A minibinder against an ArsR-type helix-turn-helix protein

The surface our binder covers has two parts: the side of a helix, and beside it a pair of strands joined by a short loop. It belongs to a bacterial HTH arsR-type domain-containing protein, and we approach it with a helical minibinder of 93 residues.

Here is the target: MFSVILIAINITRTSDCCSPVTEASLSTRDADNLSHGFAALADPVRLKLFSLIAASVDAETCACSLVKPTGRSQPTVSHHLKVLREAGLITGTKRGTWIWYRVNRDRLRVLQDVLG

And here is the starting binder: NSEKEREKRKKKMKKYLFKKLKKILKRLKEGGKAAAPEGGKEVEQFLEEVEADDKEMMEIFFDLQEIKDILADPDGDLNIAIYEIEELIKKVA

In silico complex, binder last:
Amino acid sequence: MFSVILIAINITRTSDCCSPVTEASLSTRDADNLSHGFAALADPVRLKLFSLIAASVDAETCACSLVKPTGRSQPTVSHHLKVLREAGLITGTKRGTWIWYRVNRDRLRVLQDVLG
Amino acid sequence: NSEKEREKRKKKMKKYLFKKLKKILKRLKEGGKAAAPEGGKEVEQFLEEVEADDKEMMEIFFDLQEIKDILADPDGDLNIAIYEIEELIKKVA
Repeated sequence: MFSVILIAINITRTSDCCSPVTEASLSTRDADNLSHGFAALADPVRLKLFSLIAASVDAETCACSLVKPTGRSQPTVSHHLKVLREAGLITGTKRGTWIWYRVNRDRLRVLQDVLG
Repeated sequence: NSEKEREKRKKKMKKYLFKKLKKILKRLKEGGKAAAPEGGKEVEQFLEEVEADDKEMMEIFFDLQEIKDILADPDGDLNIAIYEIEELIKKVA
């Protein structure tokens, strides 16, 4: 499961793109990219959805099971999932007519590492 | 050559979606919210037909799912659905 997120800049086990911010400043491109990841998590509903996907058995969750725990409409949940997906924090696969989501652990690792 | 065959199926599917989505869009603009349930059922059928075997087709599948969710919800925002359909039409054009 845990693979280092491929950053086009050639990454070792720790991200070369993104030393901890306490050790080196970020390039403009890296700051833009990382800020989208943090911004996607900076919402209570999206953080809840992210946690539900991350905590699921086998680390995969059907889109159909995510509406009820949030108490939001299907379109609202779908929008939030799109924000997480576009930020690279979750990935989806098609199984029949359903999307099954999982956390992008490599992307999560990059965000964790940049904070130290 | 399986990559060449996959590209042919992809092109055919995008052309099919283009034609179908334009018809759905016209009905939504003319019939408003009353046309949404039928449009939603039509989009749901595309979810069964689309082969999401590469990144581009998987993105189209995500877009179709979002559109279906809006159209199928009685409280769904028709203007958002129309916008998303227009954007998808551009993507598959």

Every structure and every change in binding you'll meet comes from a computational model judging predicted interfaces, and none is measured. We compare each mutant with the baseline, meaning the best design so far.

We begin with A52→I in a binder loop, together with Q65→M in its third helix. The pair is predicted to be strongly affinity-reducing. In the baseline, A52 rests against target K94 and Q65 against target I99. The mutant has no reliable placement on the target, and we can't divide the blame between the two mutations.

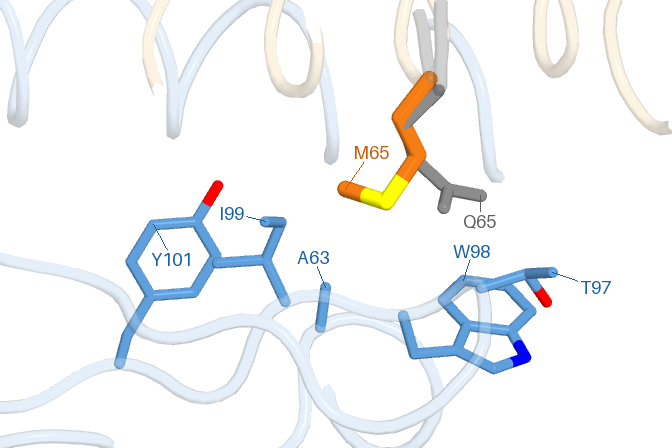
Q65→M, with the old side chain gray, the new one orange, and target residues including T97, W98 and I99 blue. These views use one predicted model apiece and draw its polar contacts as dashes; the text follows the consensus of the predictions, so the two can differ.

Next is F61→W, in the third helix. The modelled grip loosens sharply. F61 lies against target K94, T97 and I99, where the strands turn, and with tryptophan the model can't settle on a binding arrangement. The double ring may be too bulky here.

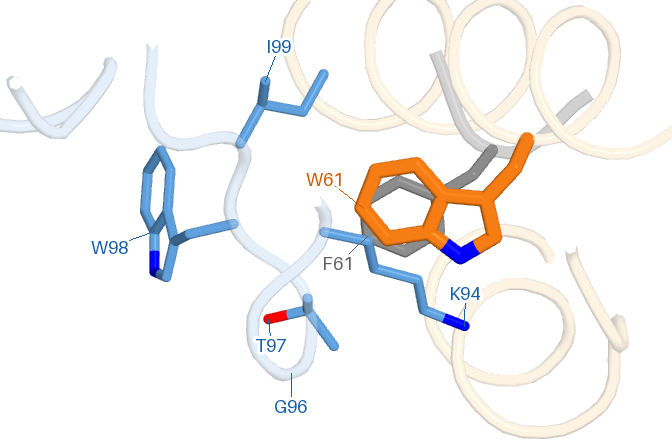
F61→W beside target K94, T97 and I99.

One position along, we have F62→S. Put simply, this binder is expected to stick far less tightly. F62 spans target R85 on the helix and G92, I99 and Y101 on the strands. Serine presumably leaves that space unfilled, and the binder's placement becomes uncertain.

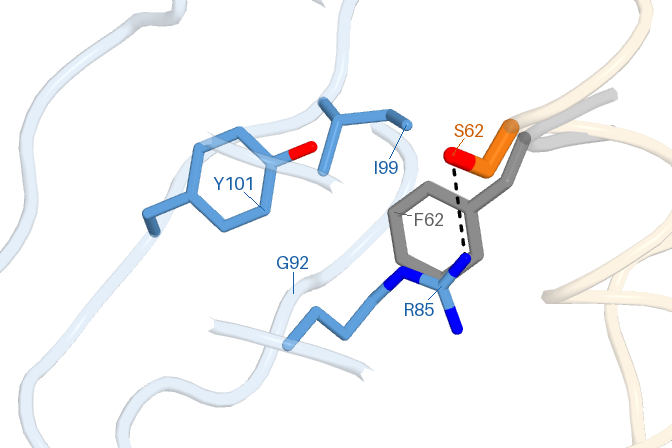
F62→S with target R85, G92, I99 and Y101.

What about F62→M? The computed verdict is strongly affinity-reducing. Methionine is hydrophobic, yet no dependable complex emerges. That suggests a flexible chain can't replace a flat ring between the target's helix and strands.

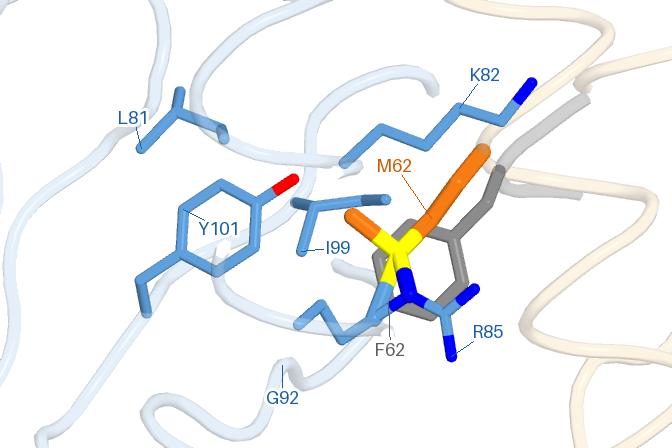
F62→M among target residues including R85, I99 and Y101.

Back in the binder's loop, we take A52→W alone. The predicted grip slackens greatly. Alanine's methyl group sits against target K94, whereas the mutant can't be placed with confidence. There may be little room here, which would also fit the mutant containing isoleucine.

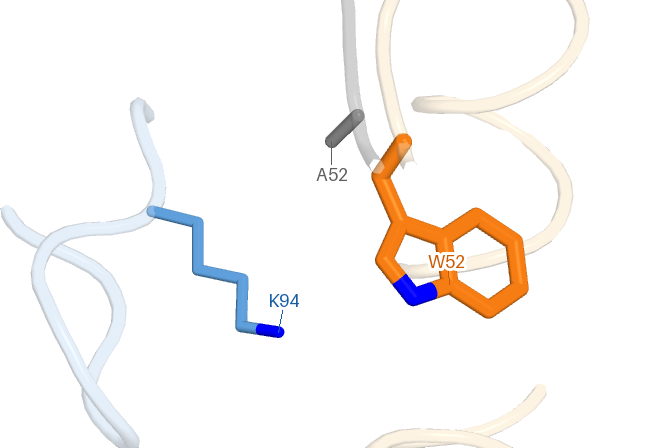
A52→W next to target K94.

Now Q65→S, in the third helix. In the model, this makes the binder stick far more tightly. Glutamine leans on target I99, while serine only grazes it. Elsewhere, binder L47 gains a backbone hydrogen bond to target K94, and binder D69 meets target P75. A smaller side chain plausibly lets its neighbors settle closer. This mutant becomes the baseline.

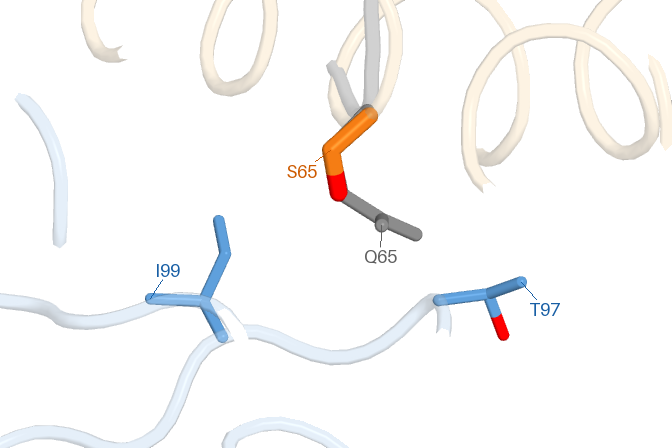
Q65→S near target T97 and I99.

In the binder's second helix comes L47→V. We annotate it as affinity-reducing in the prediction. Valine still touches target T97, but the backbone hydrogen bond to target K94 goes. Binder M58, F61 and D69 also lose touch with target K94, W98 and P75, respectively. The shorter, beta-branched side chain seems to shift how the binder sits.

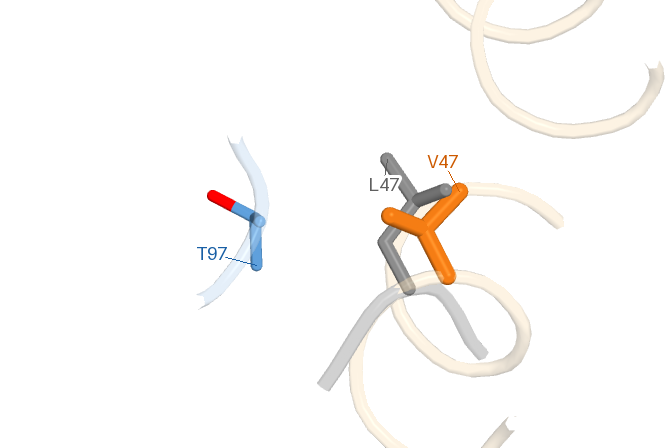
L47→V beside target T97.

Then we have F61→D. The computed grip becomes much looser. The baseline's ring contacts target K94, T97, W98 and I99, and with aspartate there is no trustworthy docking. A short, charged group is probably a poor partner for the nonpolar parts of those residues.

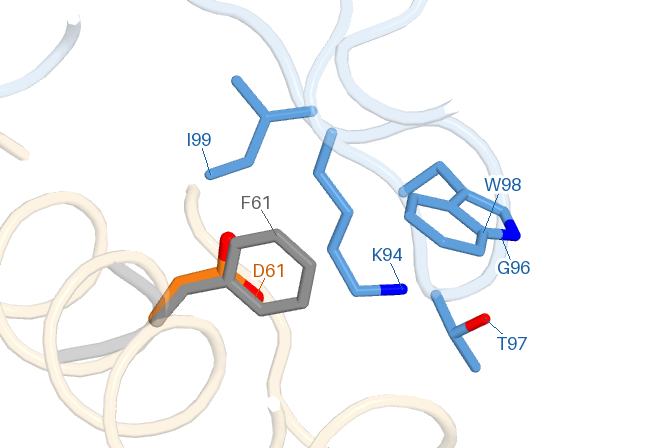
F61→D, laid onto the earlier design's pose, with target K94, T97, W98 and I99.

Consider E44→H in the second helix with E66→L in the third. Together they are predicted to make the binder stick more tightly. Histidine rests on target T97, which the glutamate only brushed. Leucine trades a salt bridge to target K82 for contact with target S78. Either mutation could be responsible, and both join S65 in the baseline.

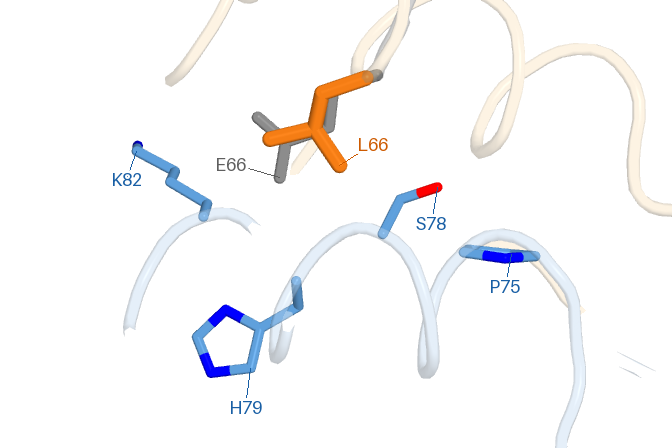
E66→L facing target P75, S78, H79 and K82.

Another pair is H44→T with F62→D. Its predicted annotation is strongly affinity-reducing. Beforehand, H44 meets target T97 and F62 covers target R85, G92, I99 and Y101; afterward, we have no convincing complex. The other F62 mutants make the missing ring a likely cause, though this pair doesn't isolate it.

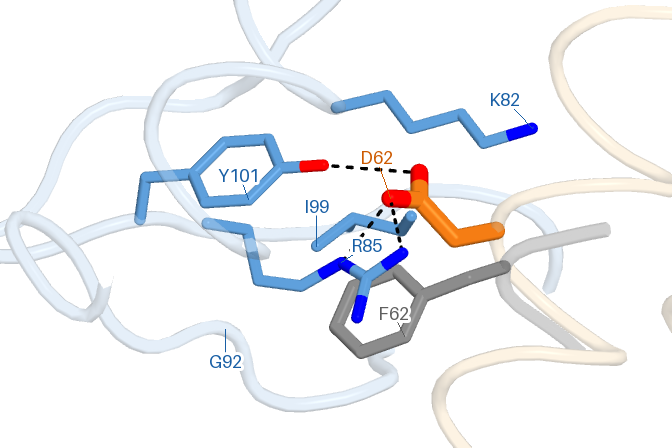
F62→D among target residues including R85, G92, I99 and Y101.

Now take L66→T. The expected grip loosens a great deal. Leucine reaches target S78, while threonine keeps no consistent contact with the target. It is probably too short, and its beta branch is also less comfortable in a helix.

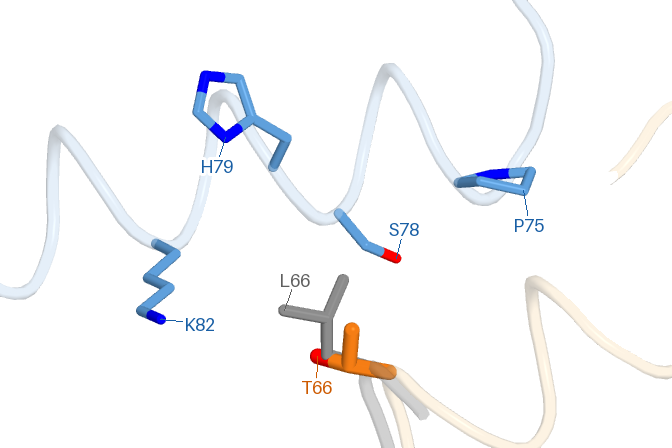
L66→T opposite target P75, S78, H79 and K82.

Next door is S65→H. Put simply, the modelled binder sticks less tightly. Where serine skims target I99, histidine presses on target W98 and I99 and hydrogen-bonds to the backbone of target T97. Those added contacts don't explain the loss. As with glutamine, the bulk may cost more than the contacts return.

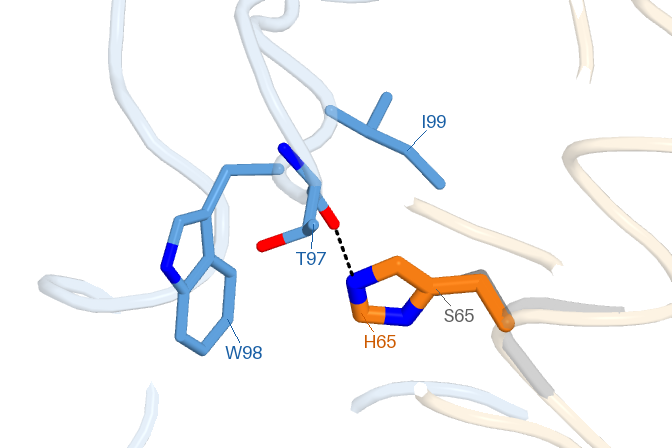
S65→H with target T97, W98 and I99.

Farther along the third helix is D69→L. The model marks it as strongly affinity-reducing. Both side chains contact target Q74, but only aspartate can accept a hydrogen bond from target S78. Losing that polar partner is the likely cost.

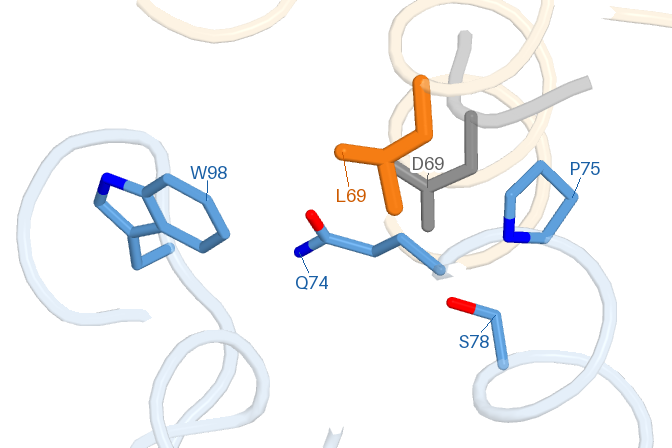
D69→L near target Q74, P75, S78 and W98.

Toward that helix's other end, we try M58→H. The predicted grip weakens sharply. Methionine lies along target T93 and K94, while histidine makes only glancing contact with them and with target G92. Binder F62 also loses target Y101. A flexible, nonpolar chain seems to follow this strand better than a polar ring does.

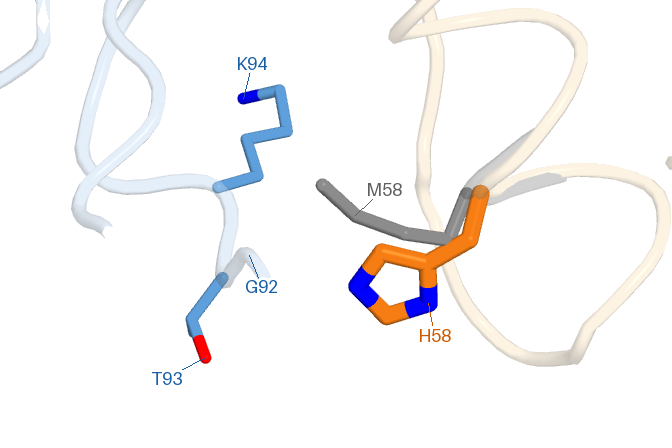
M58→H alongside target G92, T93 and K94.

What happens with F61→H? The binder is computed to stick far less tightly. Phenylalanine's contacts with target K94, T97, W98 and I99 give way to nothing lasting. Apparently a smaller, more polar ring can't hold this patch.

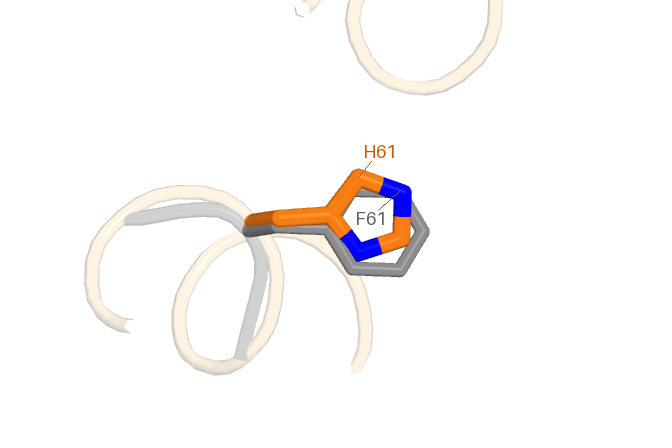
F61→H, with the old binder laid onto the new pose and no target residue close enough to draw.

We turn to L66→Y. The prediction is affinity-enhancing. Tyrosine keeps leucine's contact with target S78 and extends to target H79 and K82. Binder E84 loses its salt bridge to target K82, and binder F62 its contact with target Y101, so broader coverage of the target helix appears to outweigh both losses. Y66 enters the baseline.

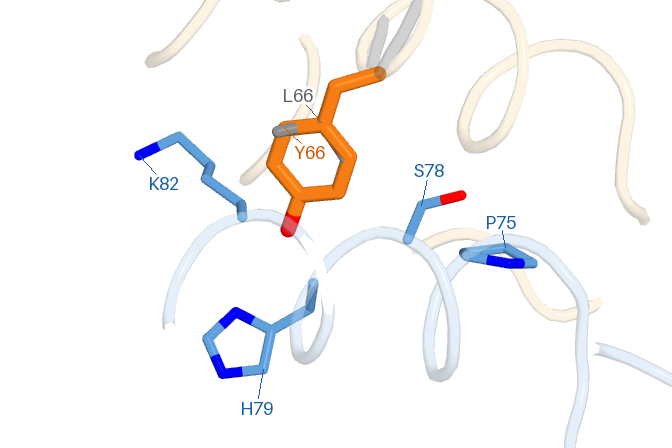
L66→Y, with the old binder laid onto the new pose, beside target P75, S78, H79 and K82.

Now consider F61→Y. The modelled grip loosens. Tyrosine keeps the ring's contacts with target K94, T97 and I99 and adds a hydrogen bond to the backbone of T97, but binder H44 loses contact with that same target residue. Accommodating the hydroxyl may disturb the fit around the target's loop.

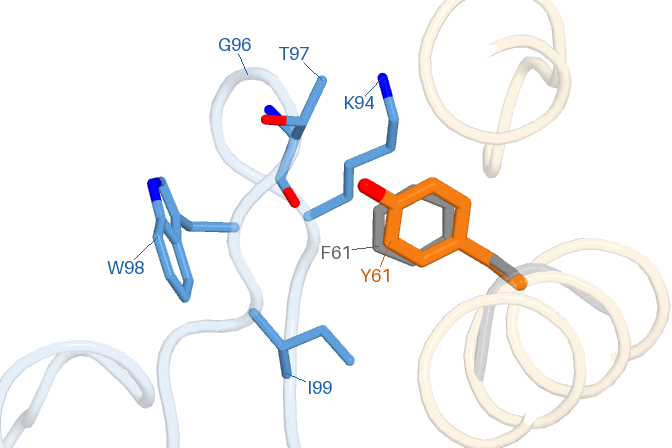
F61→Y beside target K94, T97 and I99.

The best design overall therefore carries E44→H, Q65→S and E66→Y. It is predicted to bind far better than the start, with a confidently modelled interface.

Here is its sequence: NSEKEREKRKKKMKKYLFKKLKKILKRLKEGGKAAAPEGGKEVHQFLEEVEADDKEMMEIFFDLSYIKDILADPDGDLNIAIYEIEELIKKVA

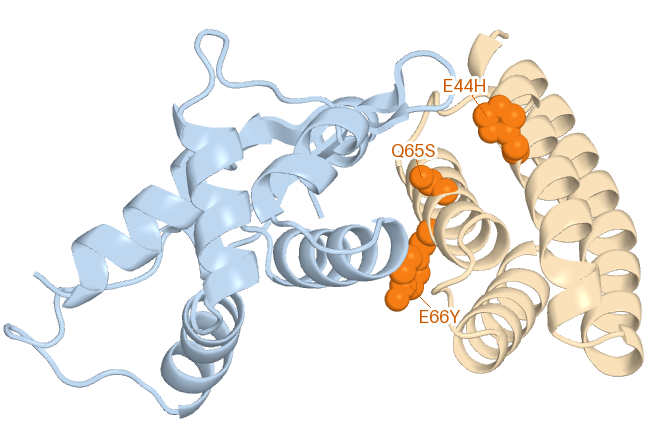
The whole final complex, with the target pale blue, the binder pale orange, and side chains that differ from the start as orange spheres.

So what does this target want? The predictions favor an interface carried mainly by the binder's third helix. Toward the target's strands, they favor phenylalanine at binder positions 61 and 62 and a flexible methionine at 58. Toward the target's helix, they favor a large aromatic tyrosine at 66 and an aspartate at 69 that hydrogen-bonds to target S78. Between these groups, binder position 65 does best with a small serine. Around target K94 and T97, the favored binder has leucine at 47, a small alanine at 52 and histidine at 44, although that histidine is never tested alone.

The predictions argue against bulk at binder positions 52 and 65, short beta-branched side chains at 47 and 66, a polar ring at 58, a nonpolar replacement at 69, and every substitute tried for either phenylalanine, even one that adds a hydrogen bond.